Q: The target is a bacterial formiminotetrahydrofolate cyclodeaminase: MKLVEKSVVDFIDEVDSASPAPGGGSVSALVGSLGASLSRMVGHLTVNKKKFKGYSEEIQWDFIQRFEELYNIKSELNVLVDRDTEAFNYVMAAFKLPKETEEEKAARNAAIEEATYKAIDVPMVIGELSYRGLELIEYFVEYGNKNAITDLGVSALLLASALEGAILNVKINLPGISDEEYVETTKKKCVELLEGGLEIKKRVLEGVETNL

The starting design is a 94-residue minibinder: RDDDFDHDRLRDFLRRDIGFDDRFLRLFDRYYFYYRDKRDDNPMIYFARFINRFFFEVRRYLRYLGGFRFDGDLFRYLRDNFYRKARDFYFRHR

Folding the sequences together gives this model.
Amino acid sequence: MKLVEKSVVDFIDEVDSASPAPGGGSVSALVGSLGASLSRMVGHLTVNKKKFKGYSEEIQWDFIQRFEELYNIKSELNVLVDRDTEAFNYVMAAFKLPKETEEEKAARNAAIEEATYKAIDVPMVIGELSYRGLELIEYFVEYGNKNAITDLGVSALLLASALEGAILNVKINLPGISDEEYVETTKKKCVELLEGGLEIKKRVLEGVETNL
Amino acid sequence: RDDDFDHDRLRDFLRRDIGFDDRFLRLFDRYYFYYRDKRDDNPMIYFARFINRFFFEVRRYLRYLGGFRFDGDLFRYLRDNFYRKARDFYFRHR
């Protein structure tokens, strides 16, 4: 059974266990998906209202395009809940390979590094999608249904948390990569996503506060 | 209805306005067949939905090709250009 197919309580209990997975990466993906879902709730409460239909067609398009892109973000983050745990299990399997001969040690080290690239890629996608989610929801501050303004605020909090949690999961795996250029490029990307994402979060929450 | 989701019109848009080559056009052909019946009463929502679902498949394909060398900055440029041209296409044909 996939993690995302569990009841909410069963997923929570799986995290609250001695099992090393699912962990923070899977939780970050779920948190990001819930954040995207709250912003889409705002969209559902907006697009059929008279106030929204009174805006220019350009504003309506720009809102609706963002509303639809958030569906893809939610859907992919749901997939990444399971993909994060799968990547962890793949790393663990590589560590169990034979290490008796120099040839076995070399093959094992190569397999561990290959698995580590995958373990970095999943949380990197979680972070990228969460960052994009933040970019998209900023537009909802102005044009979204104000009766759901607090749900937009919670959306920003969750997307930023998913971003930050994803970045932690990228960073913890970087020491396992021998390609120094890849490591430095990835670190730089993490800084850009985090700084940019926290700045967007701040602007969204300021806009939410103004509308309380 | 026919105004929202004509296969040949959308395919020409992707080829001529976006500049997709045959690999991406084959991806579009598969996607169009799979998602053609996901209609919405609001034509703006319907077209935006189709365009977003297709471009997300493009993103998935580009990430597959690039692997750990995926260029996020180039992708961001391509995404913004795609959505801008999709917006222009919608308003030309609404």

Where do they meet?

A: Binder helices 3 and 4 lie across an acidic, helical surface of the target. Nonpolar binder side chains gather around target Trp61 and Ile64, while arginines pair with nearby carboxylates. Every structure and change in binding here is computed, not measured.

Q: Is the Phe56→His, Arg59→Asn, Tyr90→Ile variant predicted to bind less well than the start?

A: Yes, far less well. His56 keeps target Asn72 and Glu76 but loses Leu129, Asn59 drops the salt bridge to target Glu128, and Ile90 leaves target Trp61. Both packing and charge pairing probably suffer.

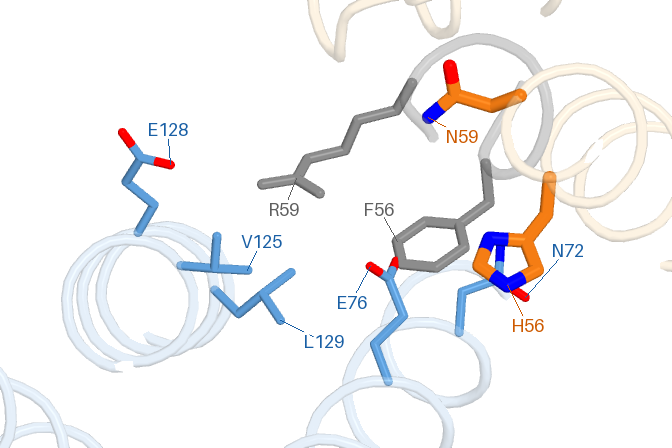
Phe56→His and Arg59→Asn, old side chains gray and new orange, with target Asn72, Glu76, Glu128 and Leu129 in blue. In every panel, a dashed line is a polar contact in that particular model; the text follows the consensus of the predictions, so the two can differ.

Q: Tell me whether Asn52→Ser, Arg53→Ala and Gly72→Trp leave predicted binding better or worse.

A: Better, making this the running best. Trp72, on helix 4, lies against target Glu128, Lys189 and Leu193, where glycine offered nothing. That added surface may outweigh Ser52 losing hydrogen bonds to target Gln65 and Asn72, and Ala53 leaving target Tyr71.

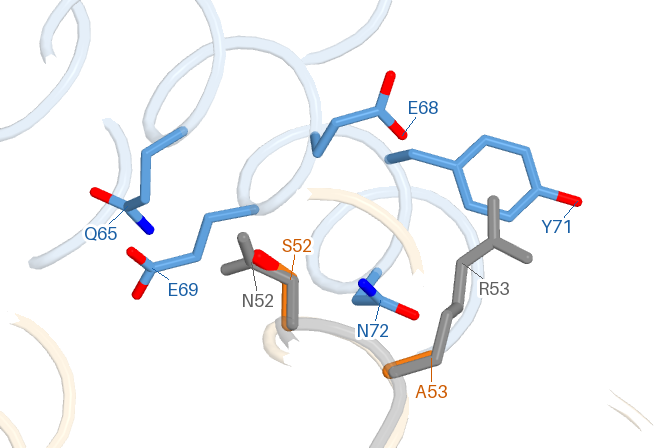
Asn52→Ser and Arg53→Ala beside target Gln65, Glu68, Tyr71 and Asn72.

Q: Does the Arg63→Glu, Tyr90→Val, Phe91→Trp variant gain or lose affinity against the running best?

A: It loses predicted affinity heavily and cannot be placed reliably. Arg63 paired with target Asp121 and Glu128, which would plausibly repel glutamate; both replaced aromatics touched target Trp61.

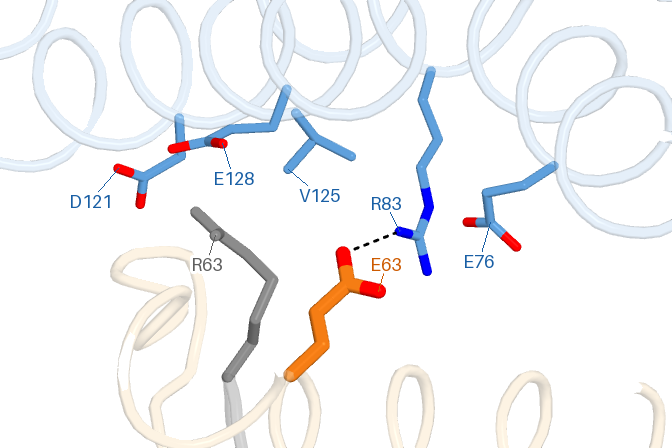
Arg63→Glu with target Asp121, Val125 and Glu128.

Q: Are Ala48→Ile, Arg76→Gln and Ala86→Met an upgrade?

A: Yes, a predicted upgrade, and all carry forward. On helix 3, Ile48 keeps target Trp61, Ile64 and Glu68 and adds Gln65, perhaps filling space alanine left empty. Gln76 gives up a salt bridge to target Glu135, while position 86 still only grazes target Trp61.

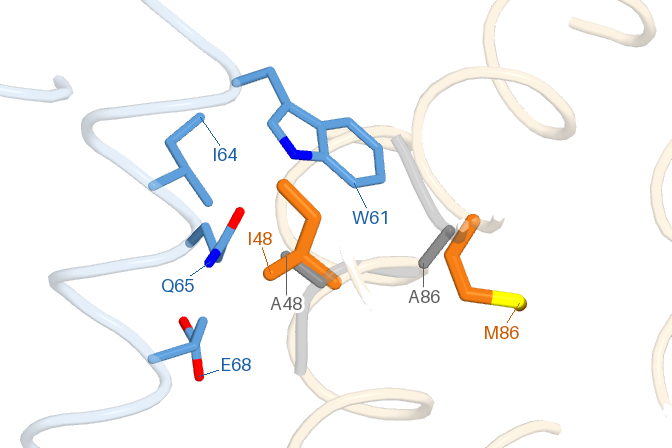
Ala48→Ile and Ala86→Met near target Trp61, Ile64, Gln65 and Glu68.

Q: Good or bad for binding: Ala53→Thr, Tyr83→Thr and Arg94→Asn?

A: Very bad, by prediction. The shorter Thr83 keeps target Gln65 but loses Glu69, and terminal Asn94 forfeits the salt bridge to target Glu57. Position 53 still just brushes target Asn72.

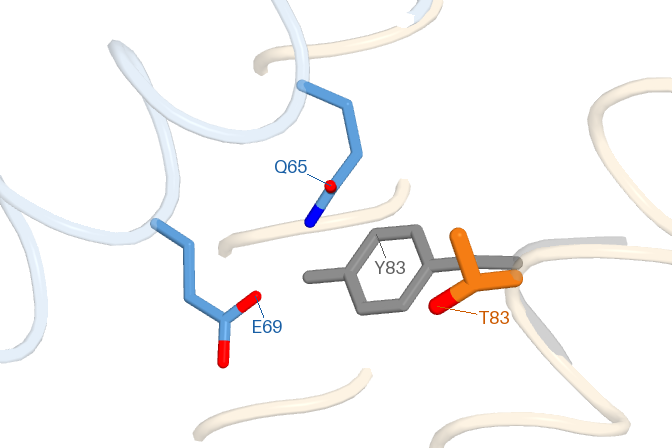
Tyr83→Thr beside target Gln65 and Glu69.

Q: Does the Phe50→Met, Phe68→Arg, Phe75→Arg variant bind less well than the running best?

A: No, about as well in the model, so the running best stands. Loop residue Arg68 keeps target Tyr117 and Tyr182 and pairs with Glu114; Arg75 pairs with target Glu128; Met50 stays off the interface. Binder Arg59 loses its bridge to target Glu76, possibly offsetting the gains.

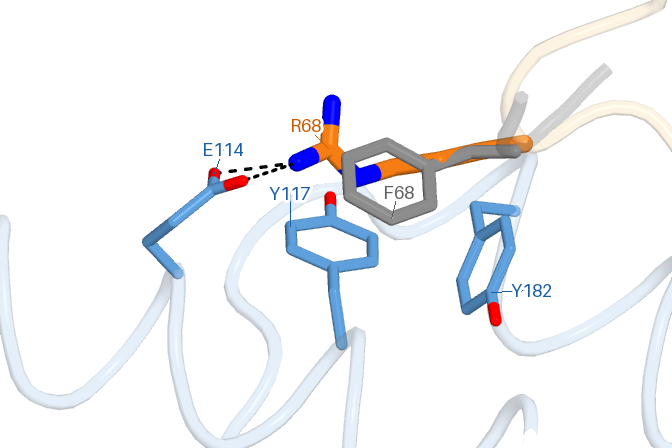
Phe68→Arg among target Glu114, Tyr117 and Tyr182.

Q: Is binding better or worse with Arg63→Leu, Arg87→Phe and Tyr90→Met?

A: Much worse, as modelled. Replacing the arginines removes salt bridges to target Asp121, Glu128 and Asp62, and Met90 leaves target Trp61. Phe87 still touches that tryptophan, but nonpolar contact seems a poor exchange on this acidic surface.

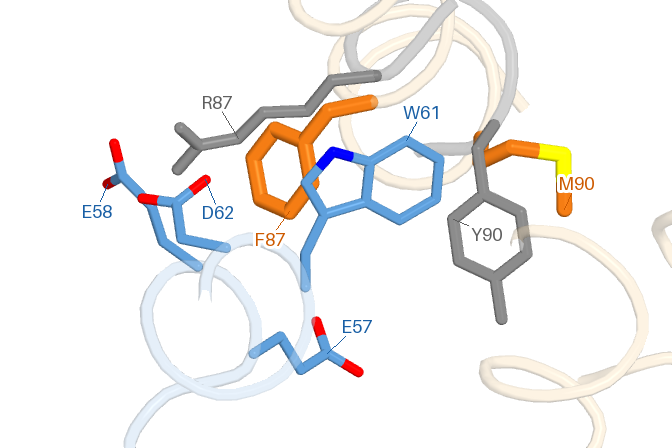
Arg87→Phe and Tyr90→Met around target Glu58, Trp61 and Asp62.

Q: Explain whether the trial with Ser52→His, Arg60→His and Met86→Leu gains or loses affinity.

A: It loses a great deal of predicted affinity. His52 adds hydrogen bonds to target Gln65, but His60 loses the salt bridge to target Glu76, and binder Phe56 slips off target Ile73 and Leu129. Extra bulk at 52 may disturb helix 3. Leu86 remains at the fringe of target Trp61.

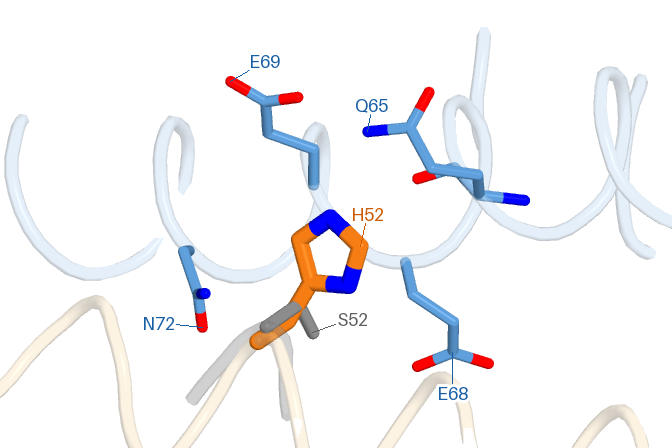
Ser52→His beside target Gln65, Glu68, Glu69 and Asn72.

Q: Are Arg49→Ala, Arg87→Tyr and Tyr90→Asp an upgrade?

A: No, a large predicted downgrade, with no dependable bound arrangement. In the running best, the arginines pair with target Glu68 and Asp62, and Tyr90 rests on target Trp61. A more negative binder probably suits this site poorly.

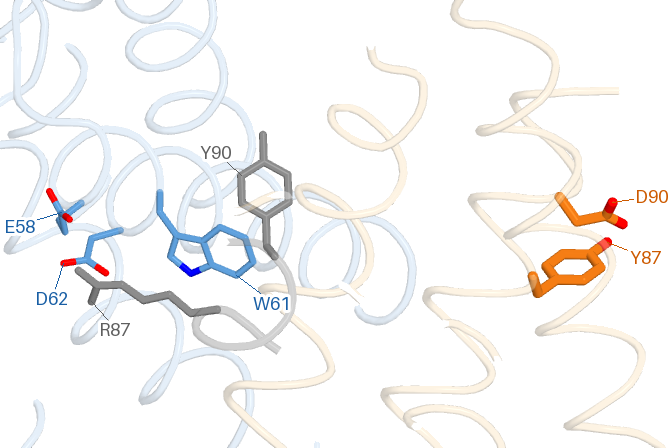
Arg87→Tyr and Tyr90→Asp, laid onto the earlier design's pose near target Glu58, Trp61 and Asp62.

Q: Good or bad for binding: Ile48→Met, Arg49→His and Tyr90→His?

A: Predicted to be very bad. Met48 keeps isoleucine's partners, and His90 stays on target Trp61 while hydrogen-bonding to Glu57. However, His49 trades the salt bridge to target Glu68 for a hydrogen bond, and binder Ile51 loses target Trp61; either might matter.

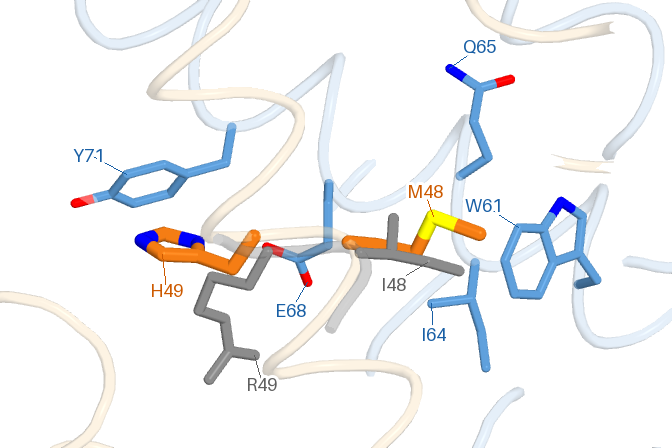
Ile48→Met and Arg49→His with target Trp61, Ile64, Glu68 and Tyr71.

Q: Does the Ile48→Phe, Ile51→Asn, Trp72→Tyr variant bind less well?

A: Yes, far less well by prediction, and its placement is uncertain. Both isoleucines lay against target Trp61, where a bulky ring and a polar amide may fit poorly. Trp72 had covered target Glu128, Lys189 and Leu193.

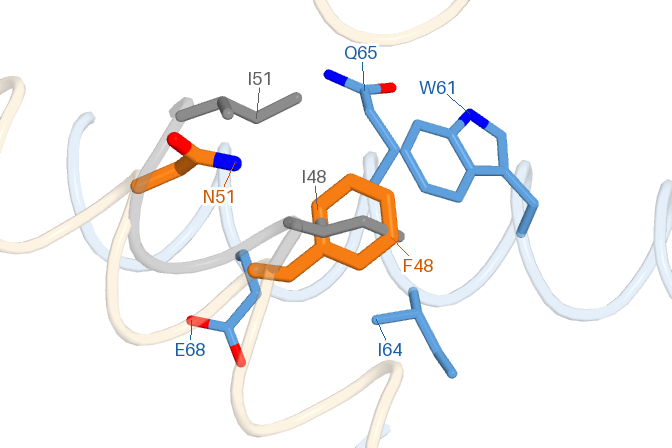
Ile48→Phe and Ile51→Asn near target Trp61, Ile64 and Gln65.

Q: Tell me whether Ile48→Leu, Phe68→Gly and Trp72→Tyr leave the binder binding the target better or worse than the running best.

A: Neither; predicted binding looks about equal, and the running best stays. Leu48 retains target Trp61, Ile64 and Gln65, and Tyr72 keeps tryptophan's partners. Gly68 loses most contact with target Tyr117 and Tyr182, suggesting that this loop contact contributes little.

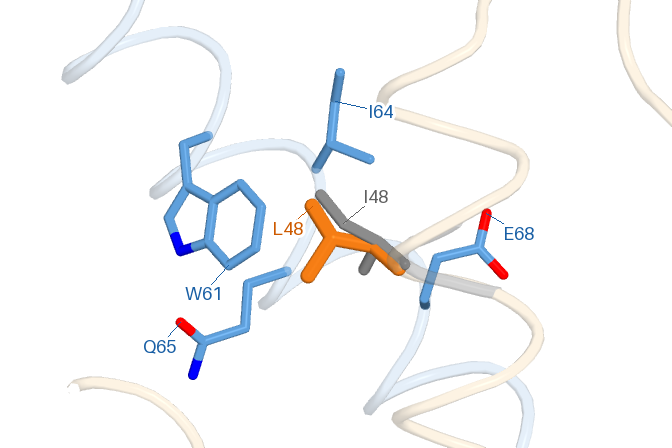
Ile48→Leu beside target Trp61, Ile64, Gln65 and Glu68.

Q: Is affinity gained or lost with Ile48→Tyr, Ala53→Arg and Trp72→His?

A: Much is lost, the model predicts. Tyr48 hydrogen-bonds to target Trp61 and Gln65, and Arg53 pairs with target Glu68. Yet His72 loses target Leu193, while binder Ile51 and Phe56 leave target Trp61 and Ile73, respectively. The polar gains apparently cannot replace that packing.

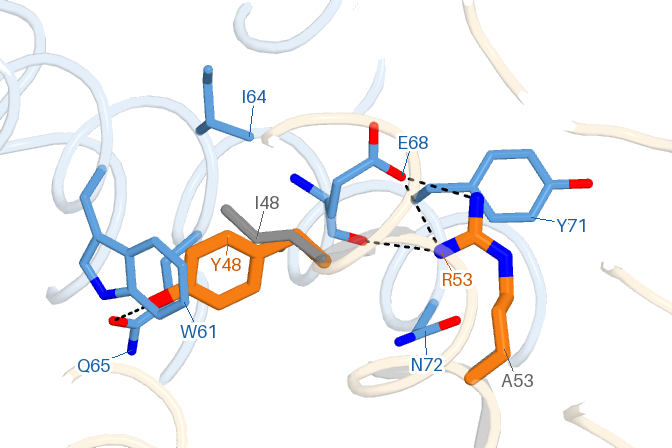
Ile48→Tyr and Ala53→Arg with target Trp61, Gln65, Glu68 and Tyr71.

Q: Are Met44→Trp, Ser52→Leu and Tyr90→Trp an upgrade over the running best?

A: No, a steep predicted downgrade. Both tryptophans keep their predecessors' contacts around target Trp61, but Leu52 loses the hydrogen bonds to target Asn72. Binder Ile51 and Phe56 also shed contacts, so the larger side chains may shift the fit.

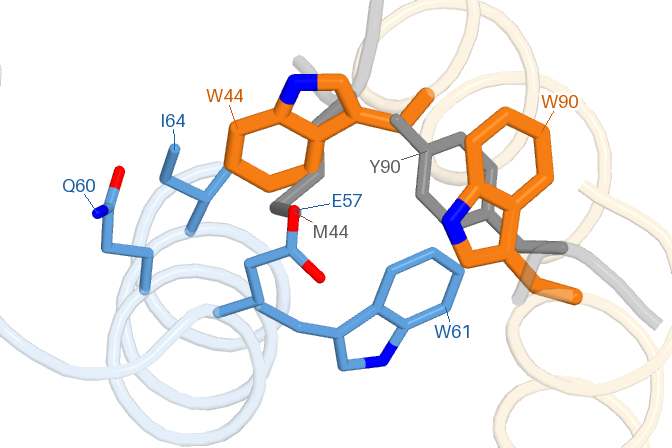
Met44→Trp and Tyr90→Trp around target Gln60, Trp61 and Ile64.

Q: Good or bad for binding: Ile45→His, Arg60→Val and Arg79→Asp?

A: Bad, as computed. His45 adds target Phe67 and a hydrogen bond to Glu68, and Asp79 removes a positive charge beside target Arg132. But binder positions 59 and 60 both lose salt bridges to target Glu76, which may cost more.

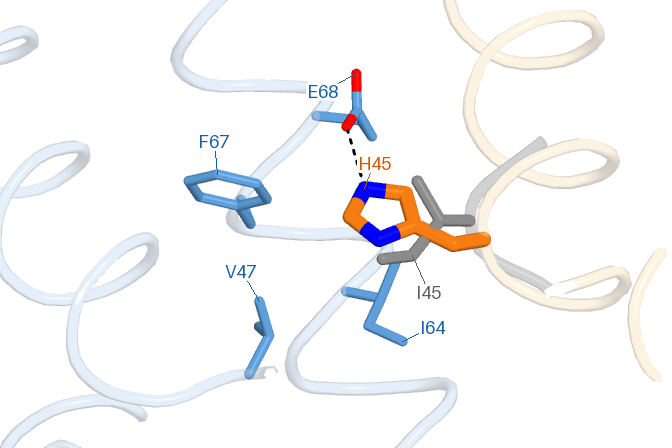
Ile45→His among target Val47, Ile64, Phe67 and Glu68.

Q: Does the Arg49→His, Met86→Tyr, Arg87→Tyr variant bind less well?

A: Yes, it is expected to bind far less well, and no convincing complex emerges. Met86 hardly touched target Trp61, whereas the arginines paired with target Glu68 and Asp62, so lost charge is a plausible cause.

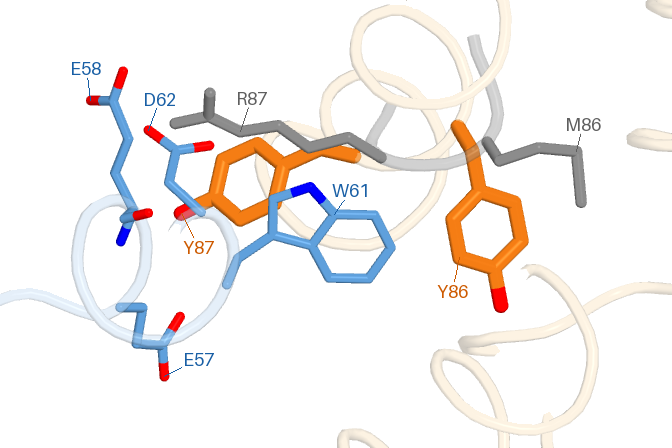
Arg87→Tyr and Met86→Tyr near target Glu58, Trp61 and Asp62.

Q: Do Phe47→Leu, Arg79→Ser and Asp80→Glu leave binding better or worse?

A: Far worse in the prediction. Leu47 still meets target Trp61, Ser79 leaves target Arg132, and Glu80 forms a salt bridge with that arginine. Although binder Met44 loses target Ile64 and binder Arg59 loses target Glu76, the contacts do not readily explain so large a drop.

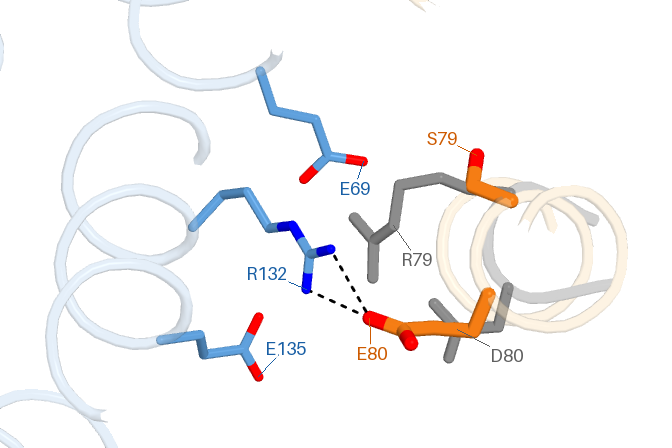
Arg79→Ser and Asp80→Glu with target Glu69, Arg132 and Glu135.

Q: Which design is best overall?

A: The one carrying Ala48→Ile, Asn52→Ser, Arg53→Ala, Gly72→Trp, Arg76→Gln and Ala86→Met, predicted to bind far better than the start, with a confidently modelled interface: RDDDFDHDRLRDFLRRDIGFDDRFLRLFDRYYFYYRDKRDDNPMIYFIRFISAFFFEVRRYLRYLGGFRFDWDLFQYLRDNFYRKMRDFYFRHR

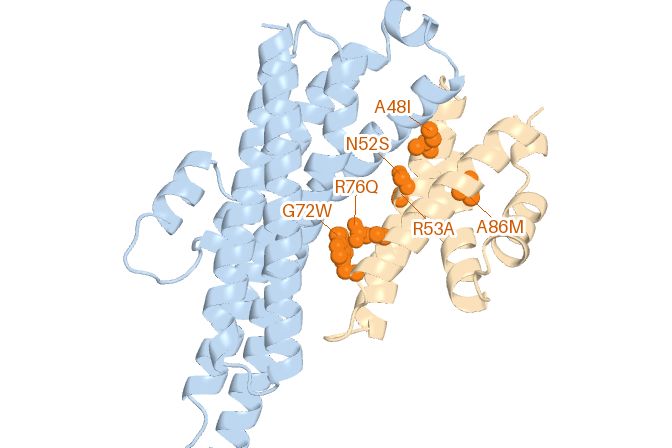
The final complex, target pale blue and binder pale orange, with side chains that differ from the start as orange spheres.

Q: What does this target want from a binder?

A: The predictions favor close nonpolar packing flanked by positive charge, though substitutions come in groups and individual roles are inferred. Around target Trp61, they favor binder Met44, Phe47, Ile51, Tyr90 and Phe91, with isoleucine or leucine at 48. Further along, they favor a small Ser52 hydrogen-bonding to target Asn72, Phe56 against target Ile73 and Leu129, and tryptophan or tyrosine at 72 reaching target Leu193.

They also favor keeping the binder's arginines opposite the target's acids: 49 with Glu68, 59 and 60 with Glu76, 63 with Asp121 and Glu128, 87 with Asp62, and 94 with Glu57. Binder position 68 appears tolerant. In these trials, removing those arginines, replacing Tyr90, putting a ring at 48, or placing histidine or leucine at 52 always accompanies weaker predicted binding, even when new contacts form.